The starting design was a 67-residue minibinder with three helices, set against a loop and the adjoining helix of its target, a flavodoxin-like domain-containing protein from a Bacillota bacterium. All structures and binding outcomes here were computed, and none has been checked by experiment.

Target sequence: MRALILYSSTGKLDELVKGLESGLRSVGYDVQLMEAAAALSTPAVSAGRYDLICVGSPAEGLFGGSIAADVNAAIKHFSRLQGRPCAAFVKARLIGSSRSLRTLMEAMESQGAWVQDFAAVGTPADAYRLGRRLQSVQQL

Starting binder sequence: NLMSEEERFEWILANFSDEQLFEFVKITAKHLKEQDGEDDPPTEDEIEKIFAAFLKERQKVLDKLKQ

Modelled complex:
């Protein structure tokens, strides 16, 4: 099983992404990491080689409700997202995480992604638990 | 969990006094600057602008509750 973690180059997501990677690896995924900037600089990127795609953003806007522009653009840049099993996560913050998470899911769903799970994650441990939970997305 | 966070924020807006809300705004402003990697504390002008935005958001919540 191959998983991609596509995440914003902003918002200091590195530790959360490492937690998510660890959780996914613990349940049998081979994990590739991709920053949104790297995806945008690559002429052809395809979701078709992955069994699961996790997409991550900081929450943006005073009250939340926005996602990072780089990951929003990267979602539109990827081919073959239609019907692809996905998960959405945002870096938790005091207010607005849920609003931004809805926006992220809507952006993914606008490309036809099948968003199977989602979370606002505040710590690497939260992200680890999400990664372990994503075992249920795939029949093992 | 998503509903709990949003419901909590709406409860804060609807139930905090102006003084309590101002203190919450100071905490929020500090966290937003830390998230952006800024070392300086929020200025009084930044806090006042955020507080004005919170008062407007409170009014939206109060109007929603009348429905």
């Amino acid at each position: 099983m191959r998983a991609l973690i596509l995440y914003s180059s902003t918002g200091k997501l590195d530790e959360l992404v490492k937690g998510l990677e660890s959780g996914l690896r613990s349940v049998g995924y081979d994990v590739q990491l991709m920053e949104a900037a790297a995806a945008l600089s690559t002429p052809a990127v395809s979701a078709g080689r992955y069994d699961l795609i996790c997409v991550g953003s900081p929450a943006e806007g005073l009250f939340g409700g926005s996602i990072a522009a780089d990951v929003n653009a990267a979602i539109k840049h990827f081919s073959r997202l239609q019907g692809r099993p996905c998960a959405a996560f945002v870096k938790a913050r005091l207010i607005g995480s849920s609003r931004s998470l809805r926006t992220l899911m809507e952006a993914m769903e606008s490309q036809g992604a099948w968003v199977q799970d989602f979370a606002a994650v505040g710590t690497p441990a939260d992200a680890y638990r999400l990664g372990r939970r994503l075992q249920s997305v795939q029949q093992l | 969990n998503l509903m709990s966070e949003e419901e909590r924020f709406e409860w804060i807006l609807a139930n905090f006094s102006d003084e309590q809300l101002f203190e919450f705004v100071k905490i929020t402003a500090k966290h937003l600057k830390e998230q952006d990697g800024e070392d300086d504390p929020p200025t009084e002008d930044e806090i006042e602008k955020i507080f004005a935005a919170f008062l407007k958001e409170r009014q939206k919540v109060l109007d929603k509750l009348k429905q």

The binder's F9, F24 and F54, one from each helix, gathered around the target's I95, with F9 and F54 also meeting target F63. On the polar side, binder E5 hydrogen-bonded to the target backbone at G96, S97 and S98, while binder E6 and E57 paired with target arginines. Each candidate was built on the running best and compared with it, beginning with this design.

The first candidate was I27→F + F54→W, and its predicted effect on target engagement was a large reduction. Binder I27 had only grazed target L94, whereas F54 had rested against target F63 and I95. The variant could not be placed reliably on the target. Both swaps added bulk, so crowding was plausible, but neither could be blamed individually.

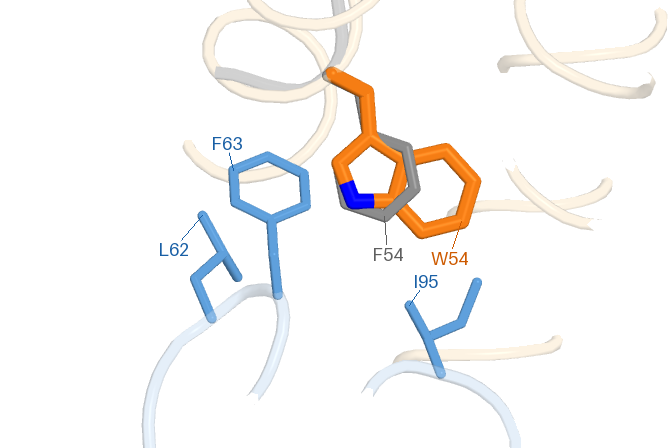
The F54→W swap near target L62, F63 and I95, with the old side chain gray, the new one orange and target residues blue, as in all the close-ups. Dashes in these pictures mark polar contacts in a single prediction; the text follows the consensus of the predictions, so the two can differ.

In the E5→L variant, the modelled interaction was greatly weakened. The binder's glutamate had hydrogen-bonded to the target backbone from G96 to S98, where a loop runs into a helix. A leucine side chain cannot make such bonds, which probably explains why no dependable binding mode emerged.

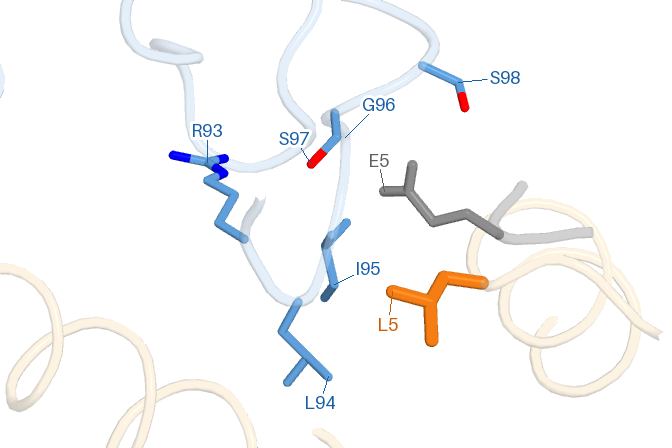
E5→L beside the target stretch from R93 to S98.

With the running best as the baseline, F24→H + F54→L sharply lowered predicted affinity. The two binder phenylalanines had shared target I95, with F24 also touching L94 and F54 touching F63. Histidine is more polar and leucine smaller, so either might have loosened this hydrophobic cluster. The variant's position on the target was uncertain.

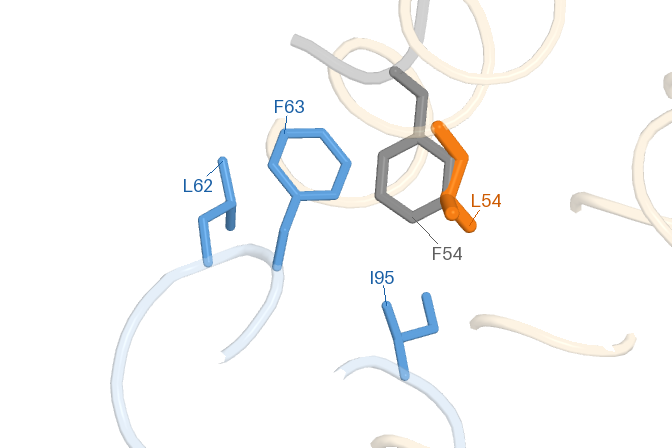
F54→L with target L62, F63 and I95.

I27→R, compared with the running best, was predicted to reduce affinity severely. The binder's isoleucine had made only marginal contact with target L94, and the variant had no trustworthy placement, so the contacts explained little. A positive charge may have been unwelcome near a target surface already carrying arginines and lysines.

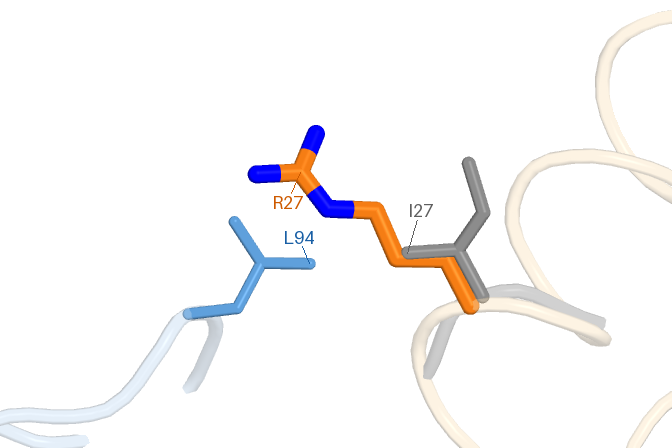
I27→R next to target L94.

Swapping in proline, E5→P, left a much weaker binder by prediction, with no settled position on the target. Like leucine, proline offered no side-chain hydrogen bonds to target G96, S97 and S98, and it may also have disturbed the binder's first helix. Both results suggested that this position needed a polar tip.

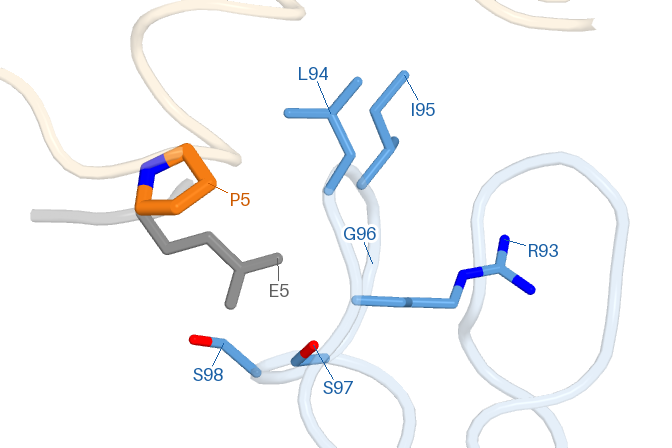
E5→P alongside target residues R93 to S98.

The computed effect of F9→V was reduced engagement. The binder's ring had spanned target F63 and I95. Valine is hydrophobic too, but probably too short to fill that space, and the complex could no longer be modelled with confidence.

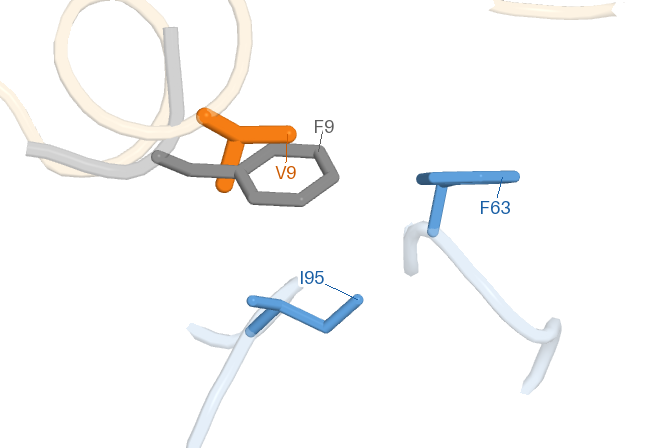
F9→V with target F63 and I95.

In the L2→V + F54→Y variant, the predicted interaction was much weaker. Binder L2 had lain against target S98, L101 and F118, and valine shortened its reach. Tyrosine added a hydroxyl to the ring that had met target F63 and I95. With two swaps and no reliable model of the complex, the cause stayed open.

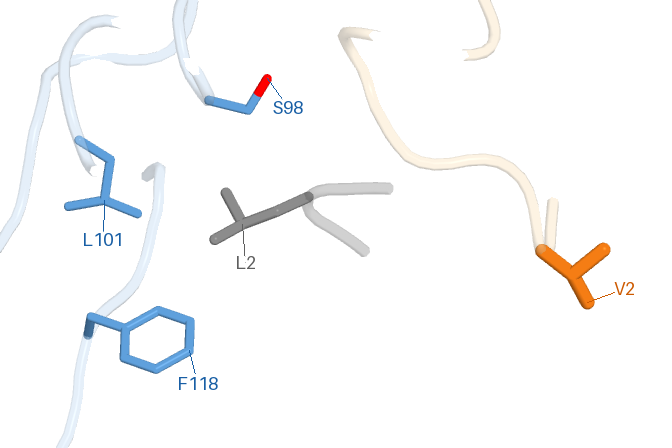
L2→V near target S98, L101 and F118, with the variant laid onto the earlier design's pose.

Against the same baseline, E57→A lowered predicted affinity. The binder's glutamate had done two jobs, leaning on target F63 and forming a salt bridge with target R99. Alanine has neither the length nor the charge, and the binder's placement became doubtful. This swap could not show which job mattered more.

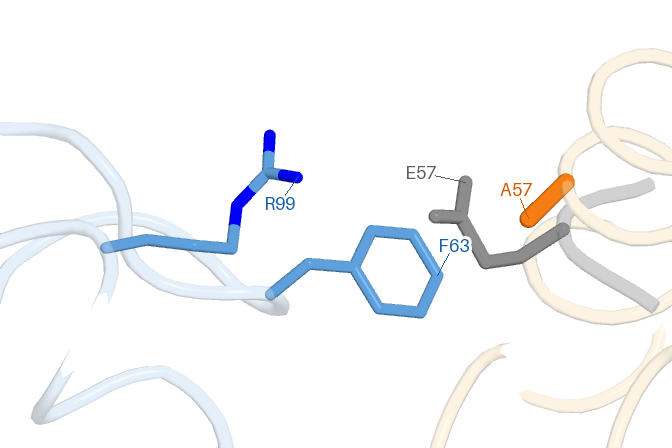
E57→A with target F63 and R99.

E6→L + A53→V was predicted to cut affinity heavily. The first swap removed the binder's charged partner for target R99 and R102, and the second enlarged a small side chain that had touched target F63. Lost salt bridges and crowding were both possible causes, and no credible complex was available to distinguish them.

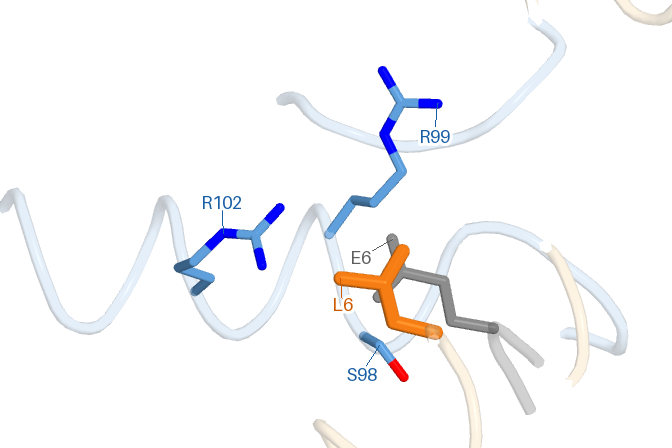
E6→L facing target S98, R99 and R102.

Swapping in F54→L alone gave a far weaker binder by computation, again without a secure placement. This swap was therefore damaging even without F24→H. Every replacement of binder F54, whether larger, smaller or more polar, had accompanied a large loss. The space beside target F63 and I95 seemed to fit phenylalanine closely, though only leucine was tested in isolation.

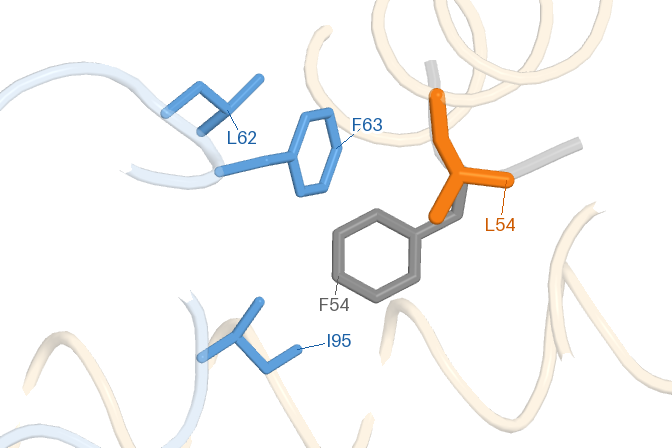
F54→L beside target L62, F63 and I95.

The predicted effect of H31→D was improved engagement. The binder's histidine had merely brushed target L94. Aspartate settled against that residue and hydrogen-bonded to its backbone, while neighbouring binder L32 came into contact with target R93. A short carboxylate is a good acceptor for a backbone NH, and its charge probably suited this basic loop. The variant became the running best.

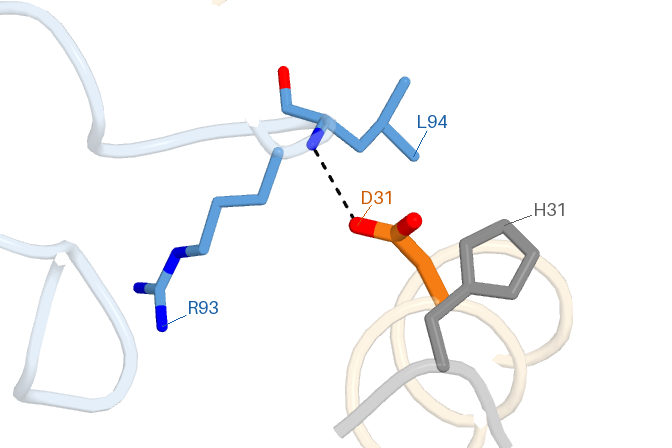
H31→D with target R93 and L94.

In the Q35→N + D36→G variant, the modelled interaction was strengthened. Binder Q35 had made glancing contacts with target K12, P58, A59 and R93, whereas the shorter asparagine lay squarely against R93. Binder position 36 only skimmed target K12, before and after. The closer fit to R93 may have helped, but the swaps were never separated, and both were carried forward with H31→D.

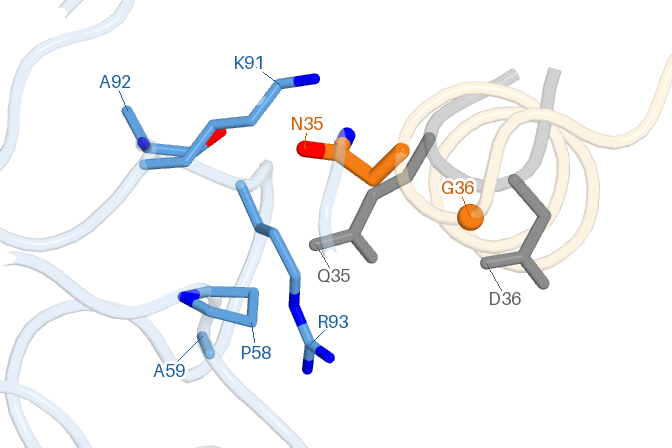
Q35→N + D36→G near target P58, A59, K91, A92 and R93.

Relative to this new baseline, E5→Q raised predicted affinity. Glutamine kept the glutamate's hydrogen bonds to the target backbone at G96, S97 and S98 and to the S98 side chain. It added bonds to the backbone of target R93 and L94 and to the S97 side chain. The likely reason was that an amide donates as well as accepts, so it can engage backbone carbonyls that a carboxylate cannot.

Elsewhere, binder N35 gained hydrogen bonds with target K91 and A92, while binder E57 lost its salt bridge to target R99. E5→Q joined the running best.

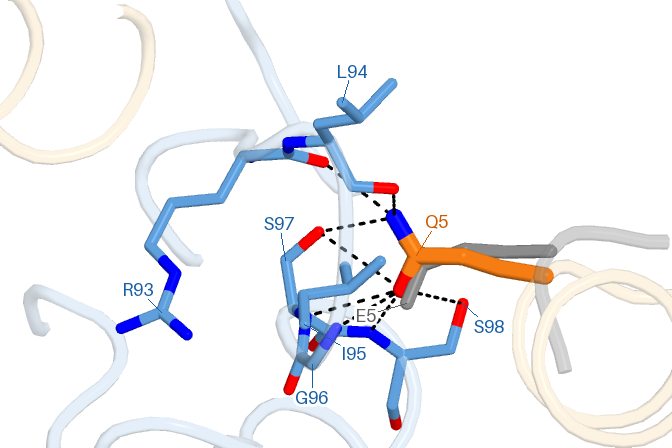
E5→Q and the target segment R93 to S98.

L32→K + I50→Y, compared with the running best, was predicted to reduce affinity. The binder's lysine kept leucine's contact with target R93 and also reached G61 and L62, while the tyrosine met target L62 as isoleucine had. A few other contacts appeared, but binder E6 lost its salt bridge to target R99, F24 left target L94, and Q5 lay less closely against target S98. Touching new residues evidently did not make up for disturbing established contacts.

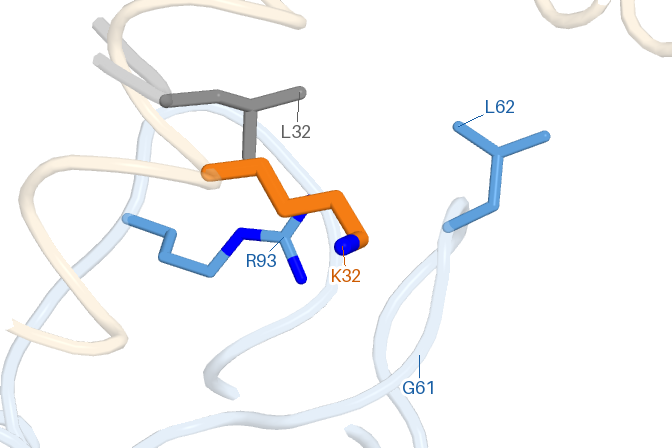
L32→K with target G61, L62 and R93.

Swapping in I50→Y by itself also left a weaker predicted binder. The tyrosine still touched target L62, now joined by binder L32. However, binder F24 again lost target L94, and N35 lost its backbone hydrogen bond to target K91. The larger ring probably shifted the binder enough to loosen contacts some distance away.

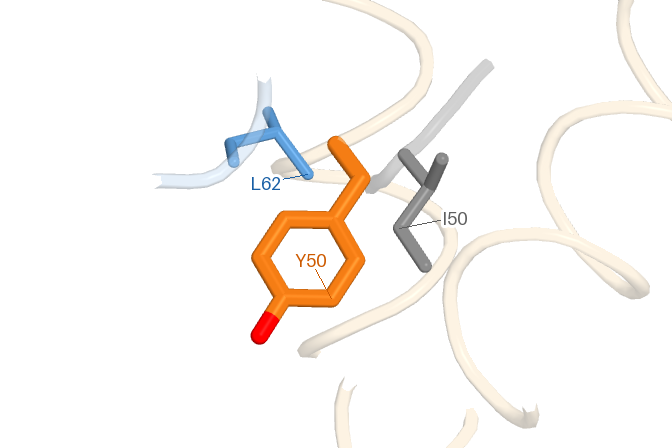
I50→Y against target L62.

The computed effect of E6→D + L32→K was a steep fall in engagement. The binder's aspartate retained the salt bridges to target R99 and R102 and added a hydrogen bond to S98. The lysine touched target L62 in place of R93. Repulsion between lysine and that arginine was conceivable, but these modest changes in contact did not explain so large a drop.

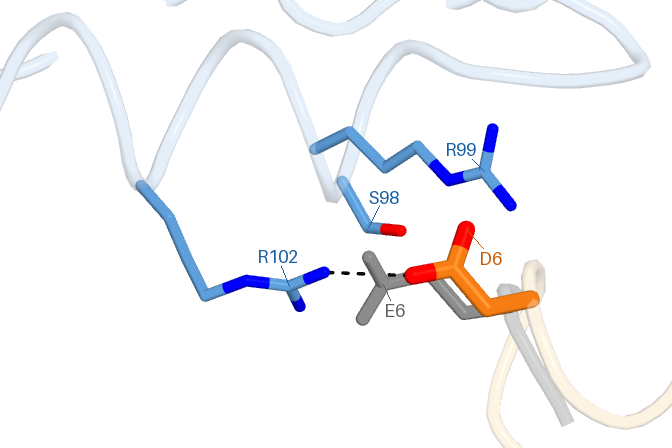
E6→D with target S98, R99 and R102.

In the variant with E6→D alone, the predicted interaction was preserved. Aspartate again paired with target R99 and R102 and bonded to S98, while binder Q5 lost some close contact with that serine. Charge seemed to matter more than length here. The preceding drop thus pointed to L32→K, by itself or in combination with E6→D. The running best kept E6.

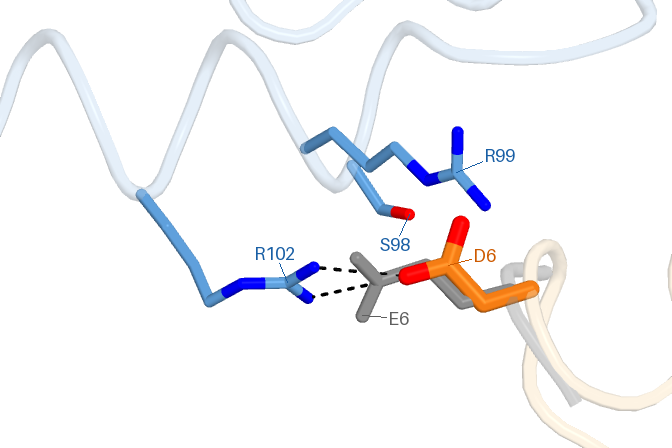
E6→D beside target S98, R99 and R102.

With the running best as the baseline, E57→H kept predicted affinity about level. The binder's histidine rested against target F63 as the glutamate had, and the salt bridge to target R99 was already absent. Together with the alanine result, this suggested that covering F63 mattered more than charge, although the two swaps were made in different backgrounds. E57 was retained.

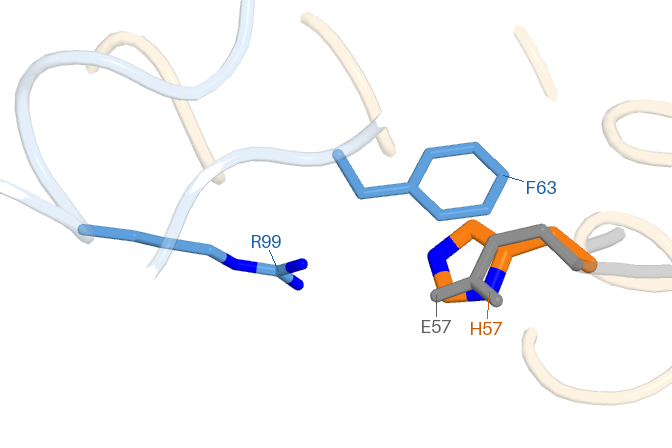
E57→H near target F63 and R99.

The best design overall carried E5→Q + H31→D + Q35→N + D36→G. It was predicted to bind far better than the starting design, and its interface was modelled with confidence.

Final binder sequence: NLMSQEERFEWILANFSDEQLFEFVKITAKDLKENGGEDDPPTEDEIEKIFAAFLKERQKVLDKLKQ

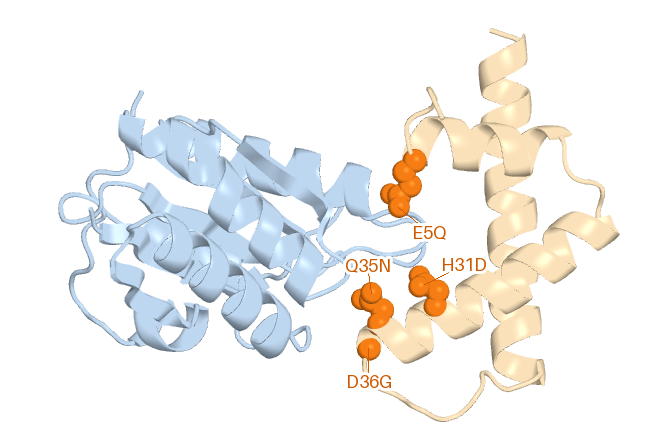
The whole final complex, with the target pale blue, the binder pale orange and the side chains that differ from the start as orange spheres.

For this target, the predictions favored a closely fitted hydrophobic patch over L62, F63, L94 and I95. On the binder, that meant phenylalanine at 9 and 54, supported by F24 and T28, with isoleucine at 50 and a side chain at 57 large enough to cover target F63.

They also favored polar groups that met the target's backbone from K91 to S98: glutamine at binder position 5, aspartate at 31, and asparagine at 35, which was tested only with glycine at 36. An acidic residue of either length at binder position 6 suited target R99 and R102, and leucine at 32 suited target R93.

The predictions disfavored a nonpolar residue at binder position 5, smaller side chains at 9 or 54, alanine at 57, tyrosine at 50, arginine at 27 and, less certainly, lysine at 32.